Student: The target is ribosomal silencing factor RsfS from Chloroflexota.

Its sequence: MNQDTPTAAIARRIVEILEEHKGEDILFLDVSEQVDFTDYFIIVSATSDRMIQALADAVQDKIRDEFKLHSKLQGVSGGGWTLIDLGDIVVHIFSPERREFYDLESLWKEAKTLLRIQ

The starting minibinder: MSEEKLRELAKKAKRYGNLYFIPINDNEHLVIVRNEEGLGLVYERGGEDGEAEEVTLPIEEVLEIANLSSEEIYEFLKKYMSRLEKEVRRRLGQ

Predicted complex (target, then binder):
Amino acid sequence: MNQDTPTAAIARRIVEILEEHKGEDILFLDVSEQVDFTDYFIIVSATSDRMIQALADAVQDKIRDEFKLHSKLQGVSGGGWTLIDLGDIVVHIFSPERREFYDLESLWKEAKTLLRIQ
Amino acid sequence: MSEEKLRELAKKAKRYGNLYFIPINDNEHLVIVRNEEGLGLVYERGGEDGEAEEVTLPIEEVLEIANLSSEEIYEFLKKYMSRLEKEVRRRLGQ
């Protein structure tokens, strides 16, 4: 991870915003070797759909205000998963159930075994 | 769903680790995901007054999904989308 880049500084600020707004289990990942459209994932849990929305709004608003960066939200209402796409940074806000189901954190494990075609 | 639409969806797909996120519109998306339960094709639809609705089609074939190209995602969708649509109609009444 290049800690001196503007992107890294923005990512660290997003982590601070999430902490301030009571996001849980925040994980900051350098994924630049595993995906080719972004450099960083930030993964966080929120205990309710209302909290997911509050975290998303806080990040969007503050990053727009502080860095003049606009973001696109993705995810369906009530789905327990909202993504904030900032280009070089993607923030994943999950309910605990959806975080476990999608298991993005497993990216750092060994290469996955192929499953046979049935 | 038409092959033209499936190609459009495949081009919108983004890889997030062990999954591919495929937006359909503001209220619907697909996910190709490998988790501890195996490989799945997920459909989610938002609810205005409640929780979103979700249908998962388990994929029993042994497939490697790391670093799929848009064409490979299209072929995946082409192969499984009809079965997913039937399951969605069955579970959600579409």
């Amino acid at each position: 991870m290049n800690q001196d880049t503007p992107t890294a500084a923005i990512a660290r600020r997003i982590v601070e915003i999430l902490e301030e707004h009571k996001g849980e289990d925040i994980l900051f990942l350098d994924v630049s070797e595993q995906v080719d459209f972004t450099d960083y994932f930030i993964i966080v849990s929120a205990t309710s759909d209302r909290m997911i929305q509050a975290l998303a709004d806080a990040v969007q608003d503050k990053i727009r205000d502080e860095f003049k960066l606009h973001s696109k939200l993705q995810g369906v209402s009530g789905g327990g998963w909202t993504l904030i796409d900032l280009g070089d940074i993607v923030v994943h806000i999950f309910s605990p159930e959806r975080r476990e189901f999608y298991d993005l954190e497993s990216l750092w494990k060994e290469a996955k075994t192929l499953l046979r075609i049935q | 769903m038409s092959e033209e639409k499936l190609r459009e969806l495949a081009k919108k797909a983004k890889r997030y680790g062990n999954l591919y996120f495929i937006p359909i519109n503001d209220n619907e998306h697909l996910v190709i995901v490998r988790n501890e339960e195996g490989l799945g094709l997920v459909y989610e639809r938002g609810g205005e007054d409640g929780e979103a609705e979700e249908v998962t089609l388990p994929i029993e074939e042994v497939l490697e999904i790391a670093n799929l190209s848009s064409e490979e995602i299209y072929e995946f969708l082409k192969k499984y989308m009809s079965r997913l649509e039937k399951e969605v109609r069955r579970r959600l009444g579409q």

Every structure and binding effect discussed here is computed, not measured.

For the first step, is binding increased, decreased or unchanged by the binder substitutions p.Phe21Val and p.Glu60Ser?

Tutor: Essentially unchanged, by prediction, so the starting design remains the parent, the best so far. On the binder's second strand, Phe21 lies against target Gln74, Trp81 and Leu83; the smaller valine reaches only Trp81. Binder Tyr16 trades several aromatic neighbours for a hydrogen bond to target Asp85, perhaps compensating. Loop position 60 has no lasting contact either way.

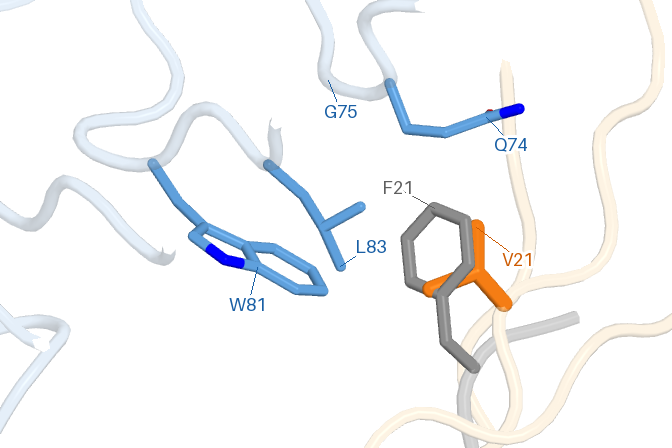
Binder p.Phe21Val beside target Gln74, Trp81 and Leu83, with the old side chain gray, the new orange and target residues blue. Only one of the repeated predictions is pictured each time, with dashes for its possible hydrogen bonds; the text counts only contacts that most of the models share.

Student: Does a variant with p.Arg15His, p.Gly17Leu and p.Val31Trp lose or gain affinity?

Tutor: It loses a great deal of predicted affinity. In the parent, Arg15 hydrogen-bonds to the backbone of target Gln34, loop residue Gly17 grazes target Val35 and Leu107, and Val31 meets target Tyr102. The variant cannot be placed reliably, so crowding by leucine or tryptophan is only a guess.

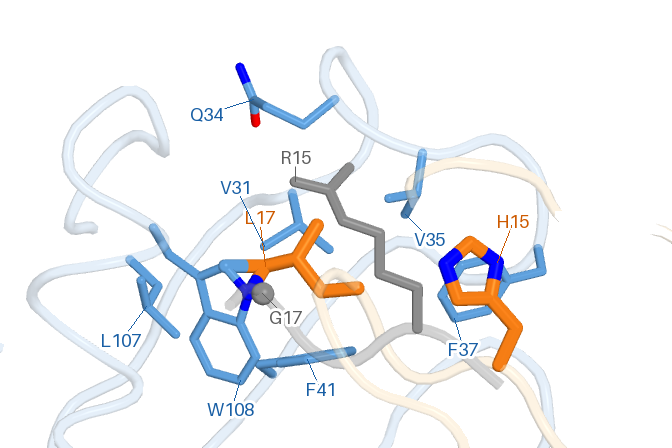
Binder p.Gly17Leu and p.Arg15His near target Gln34, Val35 and Leu107.

Student: Would p.Phe21Tyr, p.Asn35Asp and p.Ala52Val strengthen the binder's grip?

Tutor: No, they weaken the modelled grip. Tyr21 adds a hydrogen bond to the backbone of target Gly75, but two binder loops lose theirs: position 35 to target Phe101, and position 52 to target Gly78. The binder also shifts. Those losses may outweigh the new bond.

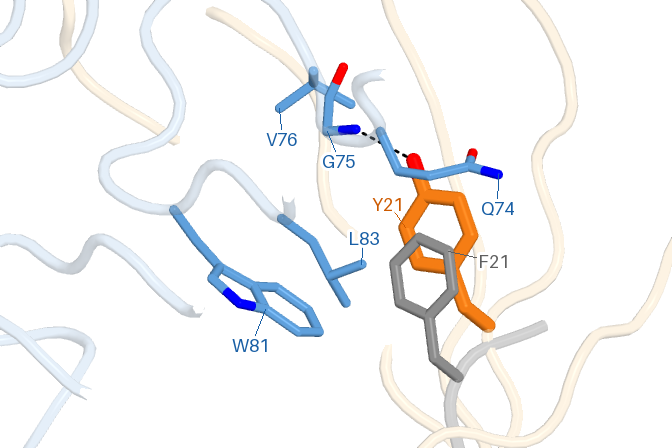
Binder p.Phe21Tyr with target Gln74, Gly75, Val76 and Trp81.

Student: Does p.Phe21Tyr with p.Glu54Arg give better affinity than the parent has?

Tutor: Yes, better predicted affinity, and both carry forward. Tyr21 leaves target Leu83 but stays against Gln74 and Trp81, while its hydroxyl can bond to the Gly75 backbone. On the fifth strand, Glu54 hardly reaches target Arg98; Arg54 lies along it despite their like charges, and hydrogen-bonds to the backbone of target Gly79. Both new bonds plausibly help, though neither substitution is tested alone.

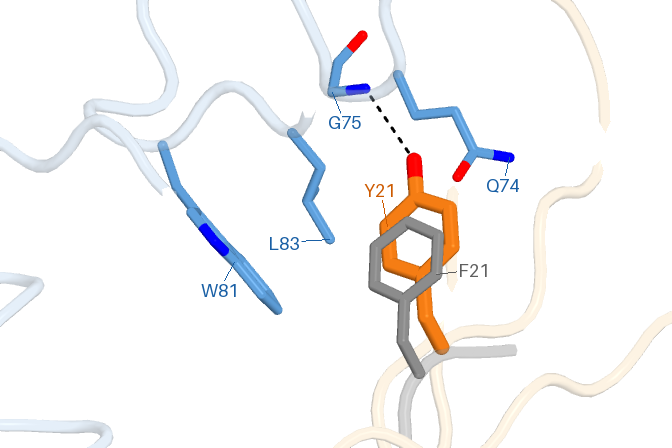
Binder p.Phe21Tyr with target Gln74, Gly75, Trp81 and Leu83.

Student: Hypothetically, would p.Tyr21Phe, p.His29Gln and p.Val31Leu make binding worse or better?

Tutor: Far worse, in the prediction. Removing the hydroxyl at 21 removes the bond to target Gly75. On the third strand, Gln29 and Leu31 keep their predecessors' partners, yet binder Val42 leaves target Phe101, and binder Glu44 swaps its salt bridge with target Arg98 for a hydrogen bond to Tyr102. The sheet may fit less snugly, but the contacts only partly explain so large a drop.

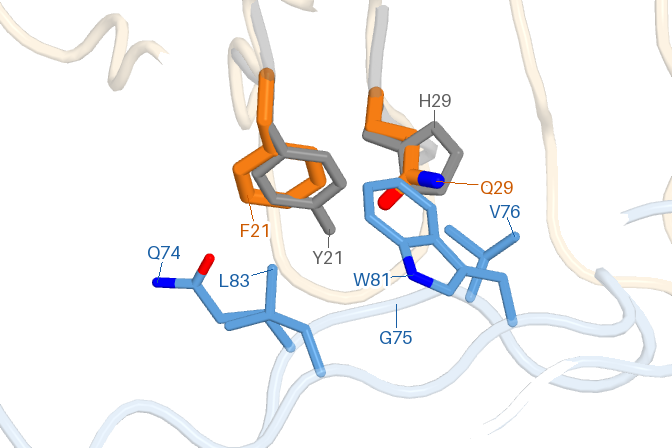
Binder p.Tyr21Phe and p.His29Gln near target Gly75, Val76 and Trp81.

Student: How would you classify the effect of p.His29Trp, p.Arg54Trp and p.Thr56Met on binding?

Tutor: Sharply decreased, as computed. The parent's His29 rests on target Gly75 and Val76, Arg54 bonds to target Gly79, and Thr56 skims target Phe101. Two bulky tryptophans may not fit so close to the target's backbone, but no trustworthy arrangement emerges to show it.

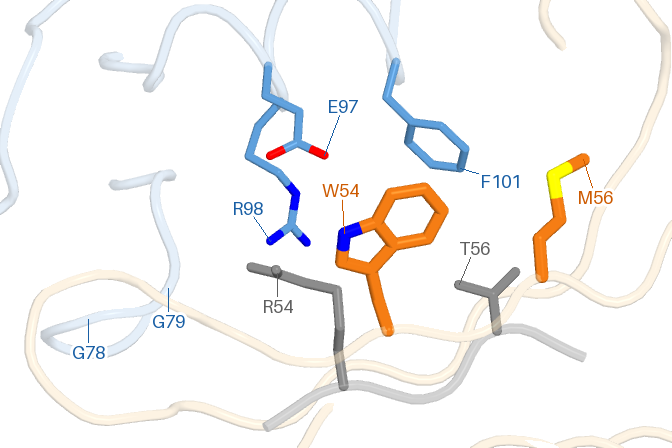
Binder p.Arg54Trp and p.Thr56Met near target Gly79, Arg98 and Phe101.

Student: Is affinity lost or gained with p.His29Lys and p.Gly47Ser?

Tutor: Neither is predicted, so the parent stays. Lys29 keeps target Val76 but not Gly75. Loop residue Ser47 retains glycine's backbone bond to target Ser77 and bonds further to that residue. Binder Arg54 exchanges its bond to target Gly79 for a salt bridge with Glu97. The gains and losses may cancel.

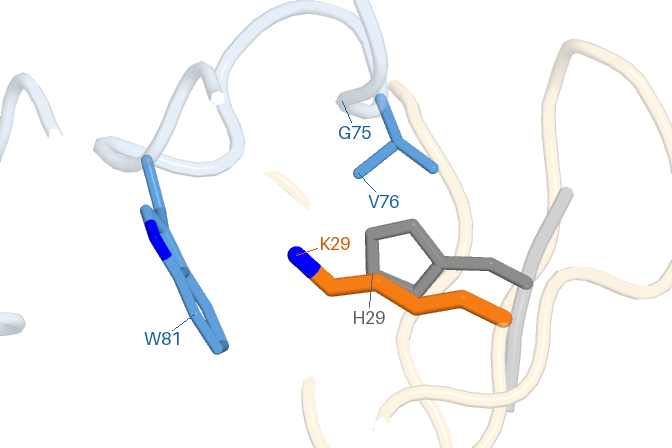
Binder p.His29Lys beside target Gly75, Val76 and Trp81.

Student: Would p.Arg54Lys and p.Ile73Gly tighten the hold on the target?

Tutor: No, the expected hold is much weaker. Lys54 keeps the charge but meets target Phe101 instead of Gly79 and Arg98. The binder moves, and its Leu19 and Val33 come off target Tyr102. Arginine's broad, hydrogen-bonding tip may matter. However, glycine at 73, away from the interface, could also destabilize the binder's second helix.

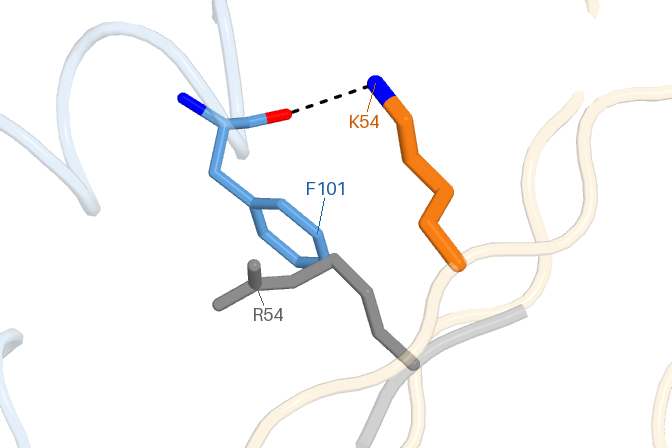
Binder p.Arg54Lys near target Phe101, with the old binder laid onto the new pose.

Student: Do p.Asn18Ser and p.Asn35Met improve on the parent's affinity?

Tutor: No, predicted affinity is poorer. Both sit in loops. Ser18 preserves the contact with target Leu107, whereas Met35, lacking asparagine's amide, loses the hydrogen bond to the backbone of target Phe101. That bond also disappears in the weaker Asp35 variant, which suggests it is useful without isolating its effect.

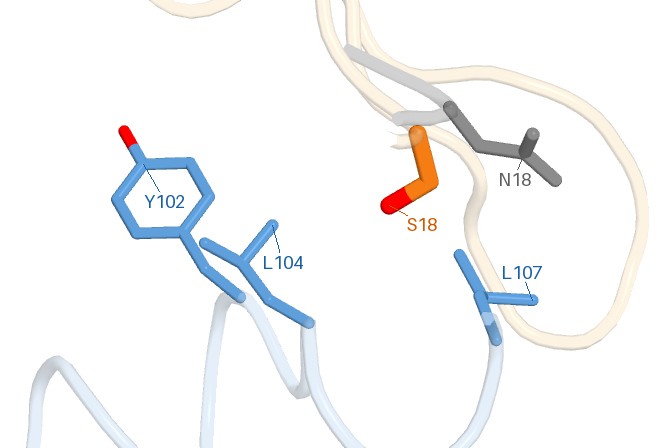
Binder p.Asn18Ser with target Tyr102, Leu104 and Leu107.

Student: Suppose the binder carries p.Leu19Met, p.Gly47Ser and p.Ile73Leu. Is it worse or better at binding?

Tutor: Neither, as modelled, and none is kept. On the second strand, Met19 covers target Trp81 and Tyr102 as leucine does, and also reaches Leu104. Ser47 again adds bonding to target Ser77, and Leu73 stays clear of the target. Exchanging similar hydrophobic side chains seems tolerated here, but extra contacts need not bring a gain.

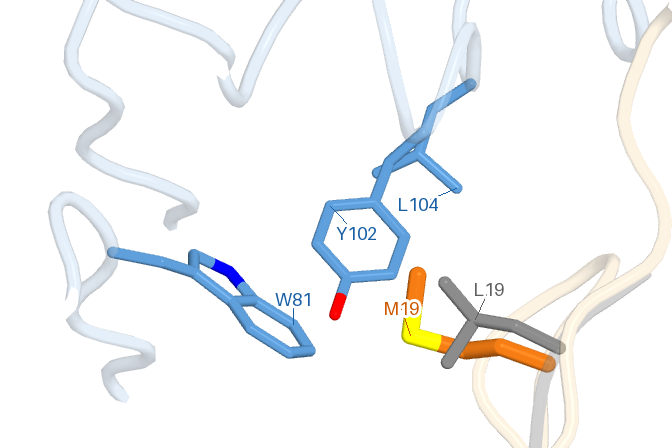
Binder p.Leu19Met among target Trp81, Tyr102 and Leu104.

Student: Is binding increased, decreased or unchanged with p.Tyr16Trp and p.Val31Arg?

Tutor: Greatly decreased in the prediction, with no dependable bound structure. In the parent, first-strand Tyr16 nestles against target Leu83, Val90 and His92 and hydrogen-bonds to Gln74 and Asp85. Binder Val31 touches target Trp81 and Tyr102. Tryptophan lacks the hydroxyl, and arginine brings a long, charged chain to a hydrophobic patch; either could be responsible.

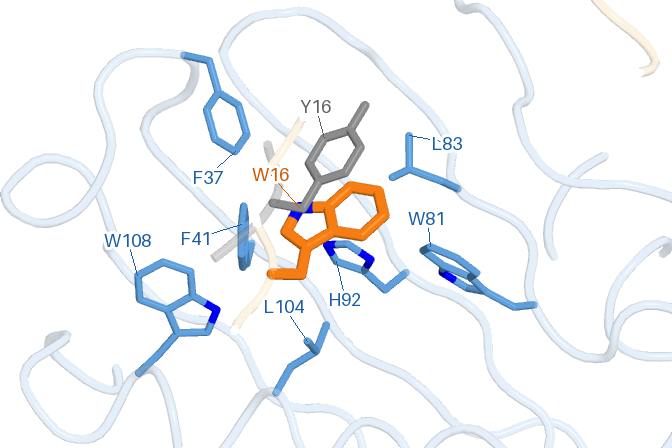
Binder p.Tyr16Trp near target Phe37, Phe41, Leu83 and His92.

Student: Tell me whether p.His29Val with p.Gly46Leu loses or gains affinity.

Tutor: It loses heavily, by prediction. Val29 no longer reaches target Gly75 and Val76. Leu46 meets target Gly78, where glycine only brushes Val76 and Ser77, but binder Gly47 and Arg54 lose their bonds to target Ser77 and Gly79. A shorter side chain at 29 and a bulkier one in the binder's loop may spoil the match to this stretch.

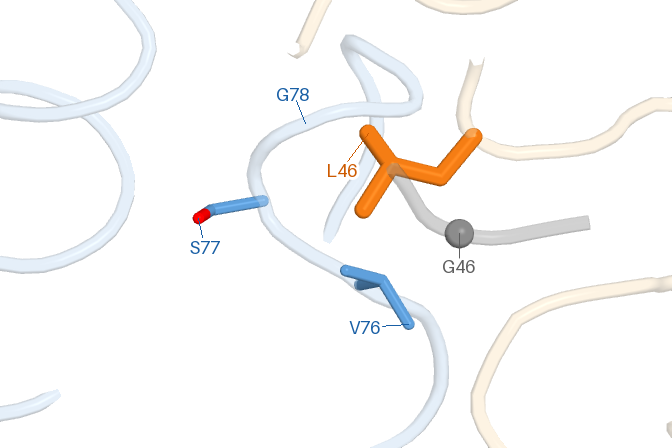
Binder p.Gly46Leu beside target Val76, Ser77 and Gly78.

Student: Would p.Asn25Ser, p.Gly47Ser and p.Pro58Ala strengthen the grip?

Tutor: Yes, they strengthen predicted binding, and this variant becomes the parent. Ser47 keeps the backbone bond to target Ser77, while strand positions 25 and 58 make no stable contact before or after. Binder Asn27 now hydrogen-bonds to the backbone and side chain of target Ser77, although binder Glu44 loses its salt bridge with target Arg98. The benefit may be indirect, through how the loops settle. Ser47 also appears in two neutral steps, so it cannot be singled out.

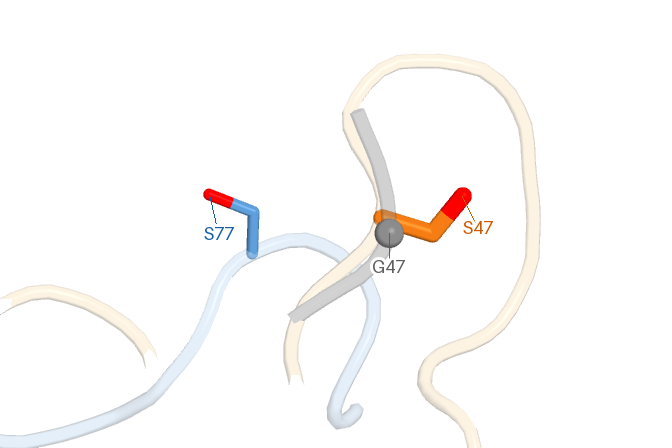
Binder p.Gly47Ser beside target Ser77.

Student: Do p.Ala52Gln and p.Arg54Glu give better affinity than this parent has?

Tutor: No, far poorer computed affinity. Gln52 leans on target Gly78 and Gly79 but loses alanine's backbone bond to Gly78. Glu54 gives up the bond to target Gly79 and scarcely meets Arg98, despite their opposite charges. Bonding to target Ser77 also thins. Binder Glu44 regains its salt bridge, apparently too little to offset the loosened loop.

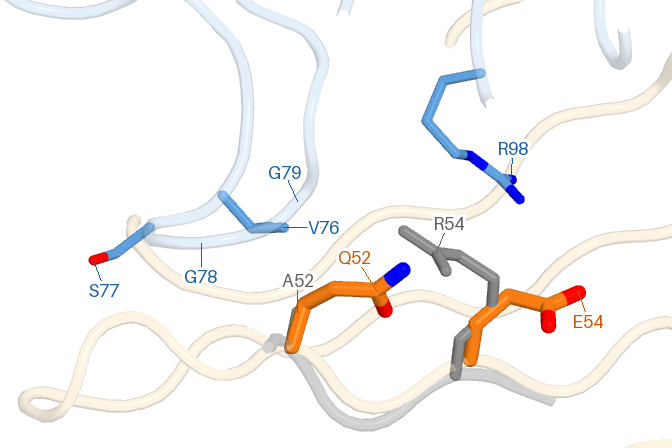
Binder p.Ala52Gln and p.Arg54Glu near target Gly78, Gly79 and Arg98.

Student: Would binding be worse or better with p.Glu44Met, p.Glu51Arg and p.Ala52Met?

Tutor: Much worse, according to the prediction. The parent's Glu44, on the fourth strand, and Glu51, in a loop, only skirt the target, while Ala52 bonds backbone to backbone with target Gly78. Methionine might obstruct that close approach, but without a credible complex the cause stays open.

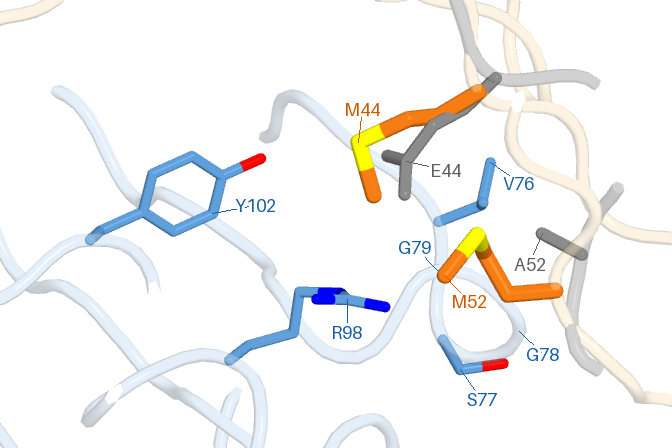
Binder p.Ala52Met and p.Glu44Met near target Gly78, Arg98 and Tyr102.

Student: Classify the effect of p.Arg34Gly, p.Ser47Phe and p.Ala52Ile on binding.

Tutor: Strongly decreased, as modelled, and the binder's placement is uncertain. In the parent, Ser47 and Ala52 make backbone bonds with target Ser77 and Gly78, which bulky replacements could disrupt. Binder Arg34 only grazes target Leu107, but glycine there might loosen the third strand.

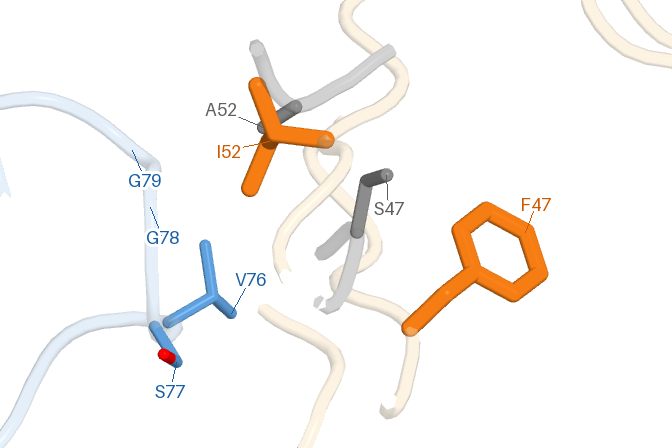
Binder p.Ala52Ile and p.Ser47Phe beside target Ser77, Gly78 and Gly79.

Student: Which design is best overall?

Tutor: The one carrying p.Phe21Tyr, p.Asn25Ser, p.Gly47Ser, p.Glu54Arg and p.Pro58Ala. It is predicted to bind far better than the start, with a confidently modelled interface.

Its sequence: MSEEKLRELAKKAKRYGNLYYIPISDNEHLVIVRNEEGLGLVYERGSEDGEAERVTLAIEEVLEIANLSSEEIYEFLKKYMSRLEKEVRRRLGQ

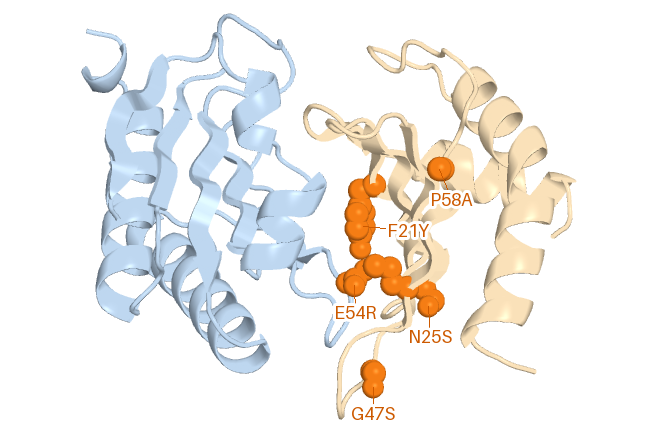
The whole final complex, with the target pale blue, the binder pale orange and side chains that differ from the start as orange spheres.

Student: What does this target want from a binder?

Tutor: The predictions favor a sheet with moderately sized hydrophobic side chains at binder positions 19, 31, 33 and 42, covering target Trp81, Phe101 and Tyr102. Beside them, binder Tyr16 and Tyr21 combine ring contacts with hydrogen bonds to target Asp85 and Gly75, and binder Lys14 pairs with that same aspartate.

They also favor close matching of the target's backbone. Binder Asn18 and Asn35 bond to target Tyr102 and Phe101. Along the target's Gly75 to Gly79 loop, the preferred binder residues are histidine or perhaps lysine at 29, asparagine at 27, small residues at 46, 47 and 52, and arginine at 54.

Because the substitutions come in groups, the warnings are inferences: avoid bulk facing that loop, large or charged residues at 31, and replacing Tyr16, Asn35 or Arg54, even when charge alone argues for a swap.